Designing a minibinder against an ArsR family regulator

The target is an ArsR family transcriptional regulator from Actinomycetes, and the binder is a helical protein of 85 residues.

Target sequence: MEPRAALSPAAVLFRGLGDVSRLAILRRLVDAERRVTDLVADLGLSQGTVSGHLACLRDCGLVTARPQGRQMFYALAHPQLLELFTATEELLLRIGSTVALCPTYGNPDTGCDDPSCVKSEETA

Starting binder: SPREETLEAFIKFLIPFLKLAAAIQGVLSERDIREMEREIEEIARRHFAKAGESPEKLLEEMEEAFMEFMEMVDERIRERRKALQ

Predicted structure:
Amino acid sequence: MEPRAALSPAAVLFRGLGDVSRLAILRRLVDAERRVTDLVADLGLSQGTVSGHLACLRDCGLVTARPQGRQMFYALAHPQLLELFTATEELLLRIGSTVALCPTYGNPDTGCDDPSCVKSEETA
Amino acid sequence: SPREETLEAFIKFLIPFLKLAAAIQGVLSERDIREMEREIEEIARRHFAKAGESPEKLLEEMEEAFMEFMEMVDERIRERRKALQ
Repeated sequence: MEPRAALSPAAVLFRGLGDVSRLAILRRLVDAERRVTDLVADLGLSQGTVSGHLACLRDCGLVTARPQGRQMFYALAHPQLLELFTATEELLLRIGSTVALCPTYGNPDTGCDDPSCVKSEETA
Repeated sequence: SPREETLEAFIKFLIPFLKLAAAIQGVLSERDIREMEREIEEIARRHFAKAGESPEKLLEEMEEAFMEFMEMVDERIRERRKALQ
């Protein structure tokens, strides 16, 4: 693997966005800075899990961390993320019937083993 | 038409994706971004045309268009980064 500076922008973006919990965290940061404890309360994830995801998001350049007193506040590094989320929601609305055509995607009881069959829920 | 609205929504999804990648990498000029936005429209329209009227084929072509878009973005960023060396 080439040095990190040689990573393609696609790989950086997918690494940062390729996890449901990380997407949920980013959604909570759209309109406000949040502490780890705020995200733990909002998402029902452990503090270690939230902290680990924030470290990954920071390494990918998607969030910033601002210390204030003894607390650390996280924010979106790029407002373009808001535009992307809004555009994604509109696109999903337009293609919603085609997504429902996947026999395993809209049904929690099918036992889909393919990670690409992830349902859209509050984290999207 | 619903198909044209879907095309417009797809293009509007790709543009902020491009802008996010550009902001993270910091090597694309505003001129580069405008040129790439025109390329996005060309890619999207070509793949929507290949899908015809089939909703199932449209989803397949949108996936292919997204992959072509990502390759275009990656190539342009690599070219600009190399030119700075």

The site is largely helical, taking in target residues S8 to F14, C60 to L62, and H78 to V99. The binder faces it with its first and third helices. All structures and binding effects here are computed, and would need experiments to confirm them.

Each step mutates the binder and compares the variant with the working design, the best one so far.

Step 1. Imagine a binder that differs from the start only by S54->D and R78->E. How would its affinity compare? Result: predicted affinity is roughly unchanged. Binder position 54 lies in a loop and 78 in the third helix, and neither makes lasting contact with the target before or after. The added negative charge has no evident partner, and the starting binder remains the working design.

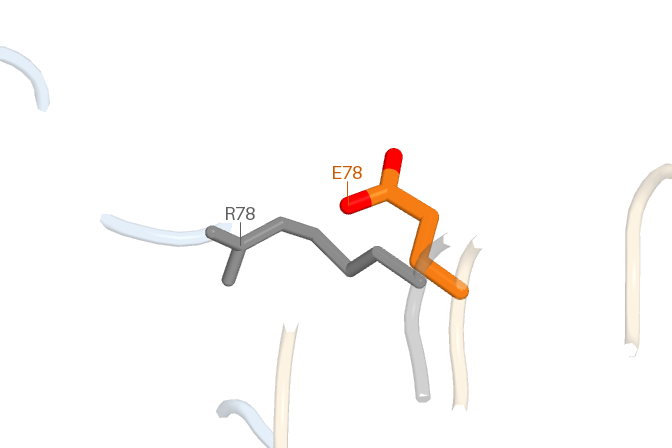
R78->E, with no target residue near enough to draw; close-ups show old side chains in gray, new ones in orange and target residues in blue. Each close-up shows one of several predicted models, with close polar atoms joined by dashes; the text goes by what most predictions agree on, which may be fewer bonds.

Step 2. Do F10->R and F13->E help, hurt or make no difference? Result: they hurt predicted binding badly and are dropped. In the first helix, F10 rests against target L91, while F13 covers target L84, T88 and L91. The variant cannot be placed reliably, so its contacts are unknown. Burying charged groups against leucines would cost them their surrounding water, a likely reason for the loss.

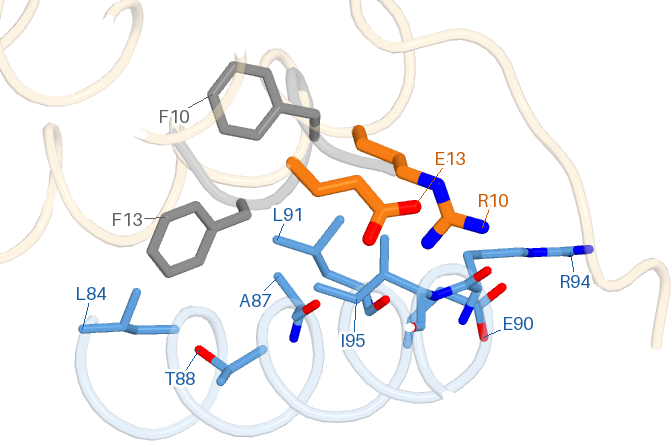
F10->R and F13->E overlaid on the earlier design's pose, near target L84, T88 and L91.

Step 3. What do L20->F, A21->T and A23->Y do to affinity? Result: they lower predicted affinity and are not kept. In the first helix, L20 nestles among target L13, H78, Q80 and L81, A23 meets target H78, and A21 has no steady partner. The variant's pose is uncertain. Aromatic rings may be too bulky here, though the effect of each mutation cannot be separated.

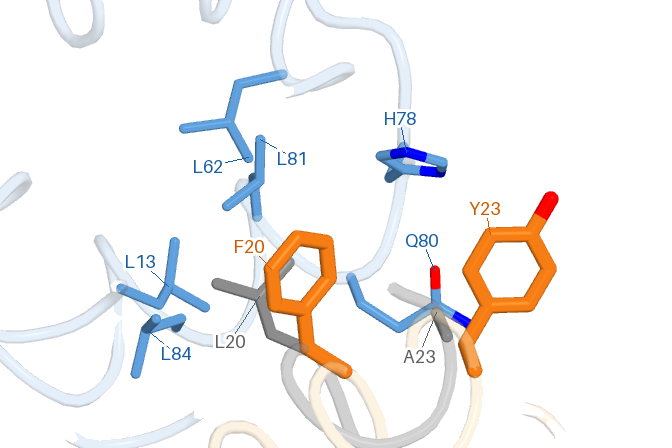
L20->F and A23->Y beside target L13, H78, Q80 and L81.

Step 4. What happens to binding with I24->L, D74->S and R81->K? Result: it is predicted to weaken, so the working design stands. I24 touches target H78, and R81 has no regular partner. D74, in the third helix, hydrogen-bonds to target S8 and the backbone of target A10. Serine is shorter and uncharged and might not sustain those bonds, but no dependable pose emerges to show it.

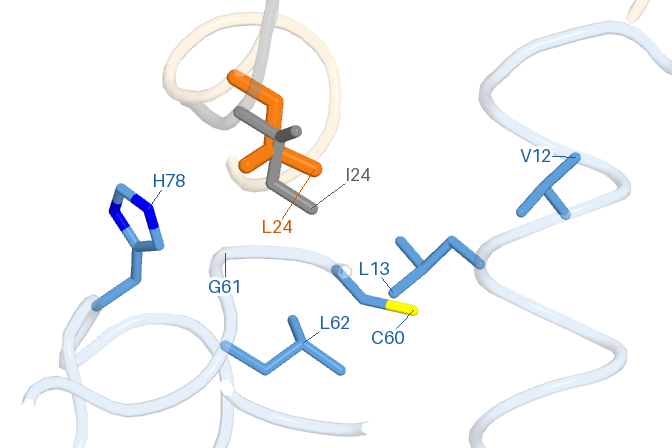
I24->L near target L13, L62 and H78.

Step 5. Should P16->Y and F66->Y be avoided? Result: not necessarily, since predicted binding is about the same, though they are not adopted. Y16 keeps proline's contacts with target E83 and L84 and extends to target A87, while Y66 still meets target F14. Binder K12 gains a salt bridge to target E90, but binder Q25 and I77 leave target P9. The gains and losses may cancel.

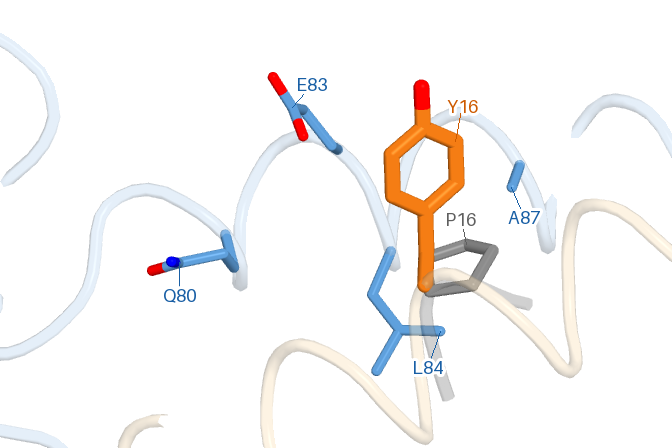
P16->Y alongside target E83, L84 and A87.

Step 6. Do F13->M and M70->F improve or worsen binding? Result: they worsen it in the prediction and are discarded. F13 lies across target L84, T88 and L91, and M70 sits against target A10. The variant's placement is too uncertain to reveal new contacts. Flexible methionine may replace a flat ring poorly, or the rigid ring at 70 may not fit.

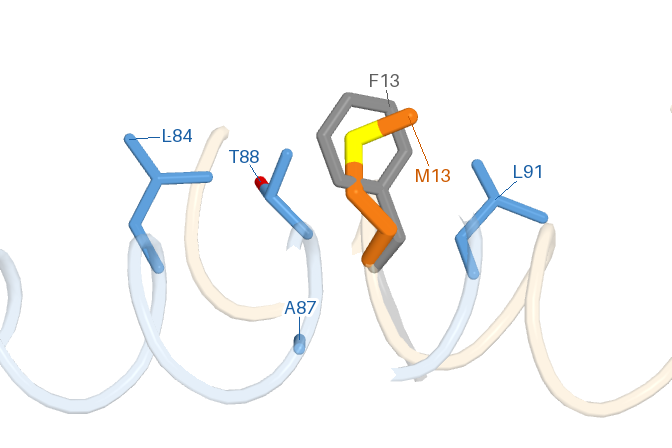
F13->M facing target L84, A87, T88 and L91.

Step 7. Suppose the working design takes E5->Q and K12->R. How does its affinity compare? Result: predicted affinity is comparable, and neither is kept. Q5 replaces a salt bridge to target R94 with a hydrogen bond. Meanwhile R12 forms a salt bridge to target E90, where lysine only brushes target A87. One ion pair may simply make up for the other.

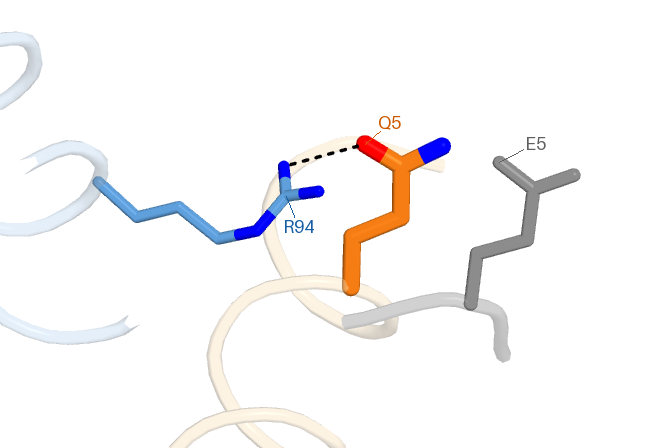
E5->Q next to target R94.

Step 8. Are P16->A, K19->H and A21->L helpful, harmful or neutral? Result: they help predicted binding, and all three enter the working design. A16 keeps the contacts with target E83 and L84 while restoring a backbone NH that proline lacks, which may steady the first helix. H19 hydrogen-bonds to target E83, whereas lysine only grazes target Q80. L21 reaches nonpolar target P9, A10 and L13, which alanine does not. Any of these could contribute.

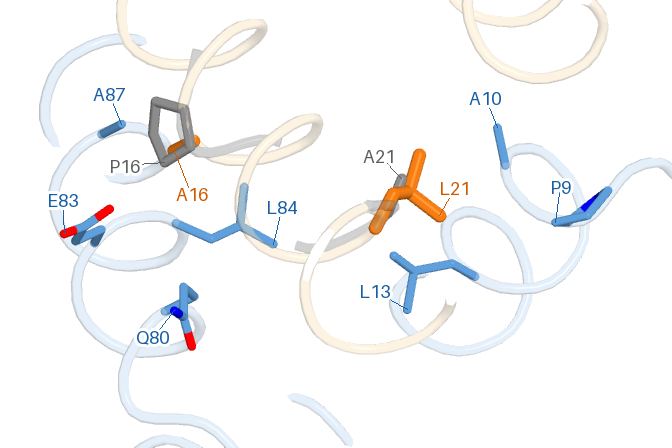
P16->A and A21->L with target P9, A10, L13, E83 and L84.

Step 9. How does affinity respond to L20->Y, M62->Q and D74->A? Result: predicted affinity falls sharply, and the mutations are rejected. L20 now lies among target L13, L62, H78, Q80 and L81, and M62 touches target L91 and I95. The variant has no trustworthy pose. Tyrosine may crowd the pocket, glutamine brings a polar group to a greasy surface, and alanine cannot make D74's side-chain hydrogen bonds.

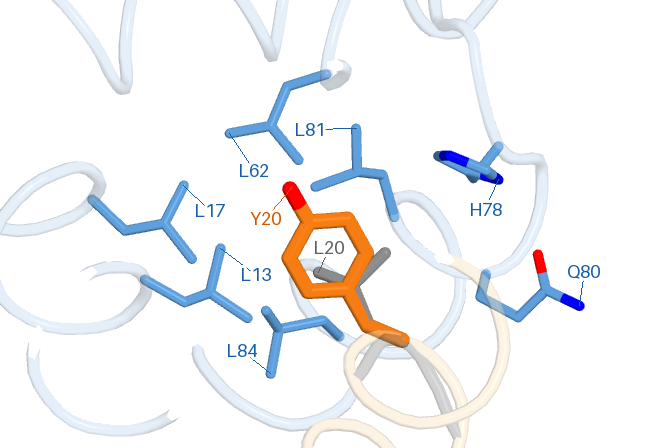
L20->Y overlaid on the earlier design's pose, among target L13, L62, H78 and L81.

Step 10. What becomes of binding with K12->R, I24->S and F66->Y? Result: it gets weaker in the model, so the working design stays. R12 again pairs with target E90, and S24 still touches target H78. However, Y66 only skims target F14, and binder L20 loses target L62. Since K12->R and F66->Y each appear in an earlier neutral step, suspicion falls on the smaller, polar serine, though it is not tested alone.

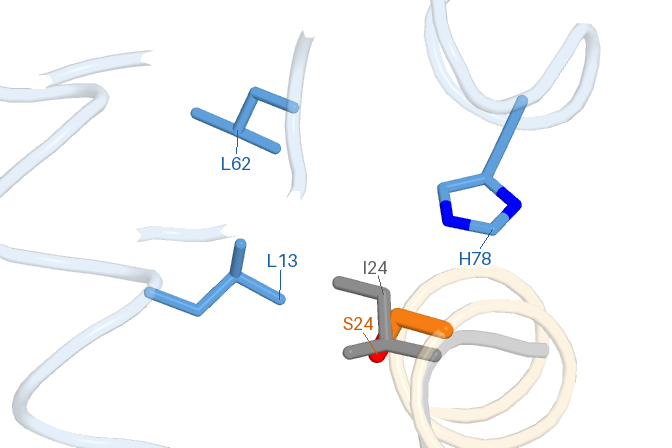
I24->S near target L13, L62 and H78.

Step 11. Is there reason to avoid V73->A and R78->E? Result: no, they boost predicted binding and both are carried forward. Neither third-helix position holds a steady target contact before or after, so contacts do not explain the gain. Alanine generally suits helices better than valine, which might matter, but neither mutation can be credited alone.

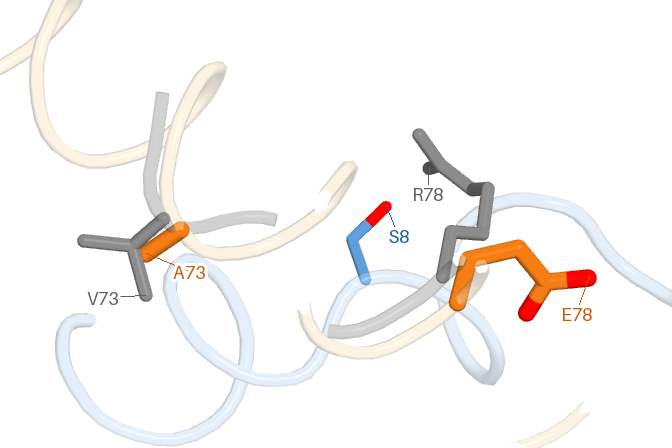
V73->A and R78->E, with target S8.

Step 12. Is binding better or worse with F17->I and P55->F? Result: it is predicted to be better, and both join the working design. F55, in the third helix, meets target I95, T98 and V99, where proline has no lasting contact. I17 keeps target F14 and L84 but gives up target A10 and L13. Binder T6, L20 and L21 also lose target R94, L62 and P9, respectively. The newly covered, mostly nonpolar patch plausibly outweighs these losses, although I17 may contribute too.

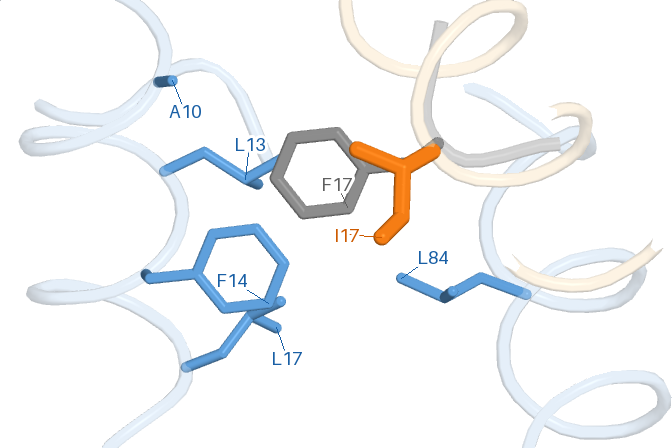
F17->I among target A10, L13, F14 and L84.

Step 13. Picture the working design with L21->F, L59->K and F66->Y. Where does its affinity stand? Result: predicted affinity is much lower, and none is kept. F21 touches target P9 and A10 but loses target L13. K59 gives up leucine's contact with target I95, while Y66 stays against target F14. Binder T6 regains target R94, but I17 loses target L84 and D74 loses its hydrogen bonds. Poorer nonpolar fit may unsettle both helices.

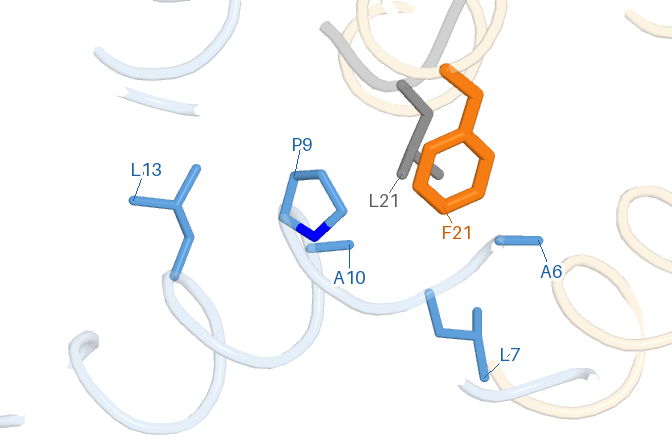
L21->F beside target P9, A10 and L13.

Step 14. How would you rate T6->W and D74->S? Result: they hurt predicted binding greatly and are dropped. Threonine makes only glancing contact, whereas W6 lies against target R94, I95 and T98 and hydrogen-bonds to the backbone of target R94. Yet S74 loses aspartate's hold on target S8 and A10. Binder E5, I17 and L21 also lose packing with target R94, L84 and A10, respectively. The missing aspartate bonds may be responsible, or the large indole may displace the binder.

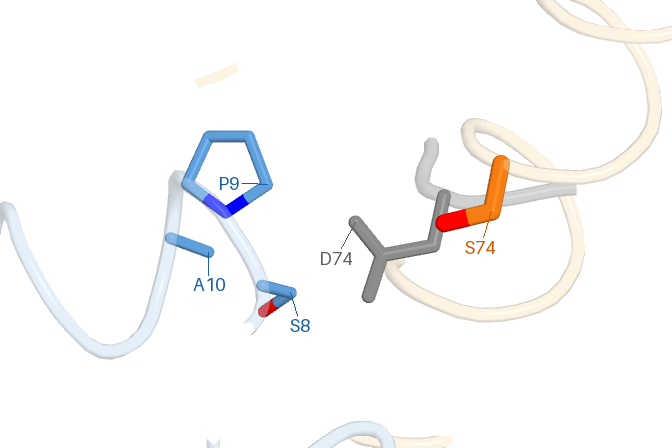
D74->S near target S8, P9 and A10.

Step 15. What is the effect of K12->I and L21->I on affinity? Result: they lower predicted affinity steeply, leaving the working design unchanged. I12, like lysine, only brushes target A87. I21 keeps target A10 but loses target L13, and binder I17 parts from target F14. Isoleucine branches closer to the backbone than leucine, so it may lack the reach needed at 21.

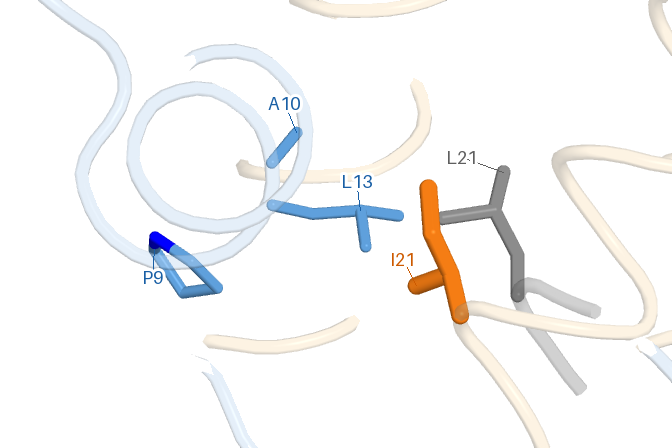
L21->I with target P9, A10 and L13.

Step 16. What happens if we go with A16->G and L21->I? Result: predicted binding gets much weaker, and neither is kept. Lacking alanine's methyl group, G16 hardly contacts target E83 and L84, and it may loosen the helix. I21 again misses target L13. Binder T6 regains target R94, while D74 loses packing with target A10. Two large drops now share L21->I, which implicates it without isolating it.

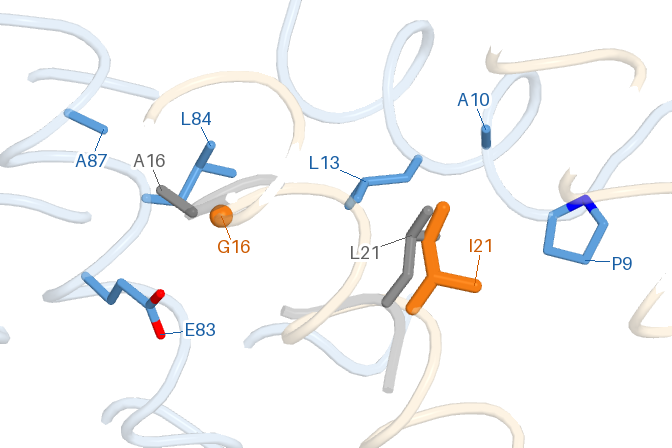
A16->G and L21->I near target A10, L13, E83 and L84.

The best design is the one from step 12, carrying P16->A, F17->I, K19->H, A21->L, P55->F, V73->A and R78->E. It is predicted to bind far better than the start, with a confidently modelled interface.

Final binder: SPREETLEAFIKFLIAILHLLAAIQGVLSERDIREMEREIEEIARRHFAKAGESFEKLLEEMEEAFMEFMEMADERIEERRKALQ

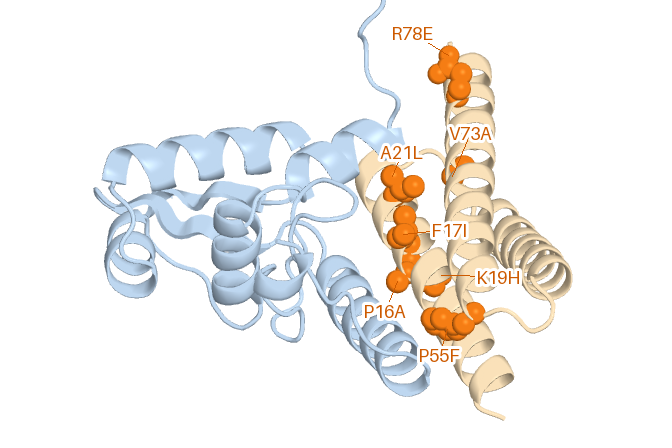
The final complex, with the target in pale blue, the binder in pale orange and side chains that differ from the start as orange spheres.

What does this target want? The predictions favor broad nonpolar coverage from both helices. In the first, binder F10 and F13 cover the surface around target L91, and I17 meets target F14 and L84. Leucine suits binder position 20, between target L13 and L81, and position 21, where it is the only residue seen to reach target L13. In the third helix, binder F55, L59 and M62 surround target I95, while F66 and M70 meet target F14 and A10.

Among polar contacts, the predictions favor binder D74 bonding to target S8 and A10, since every variant replacing it fares worse. They also support H19 beside target E83, with a helix-friendly alanine at binder position 16. The salt bridge from binder E5 to target R94 looks more negotiable.

The same predictions argue against charged or polar residues at binder positions 10, 13, 24, 59 and 62, aromatic rings at 20, isoleucine or phenylalanine at 21, and glycine at 16. Because every mutation is tested in combination, these preferences remain inferences.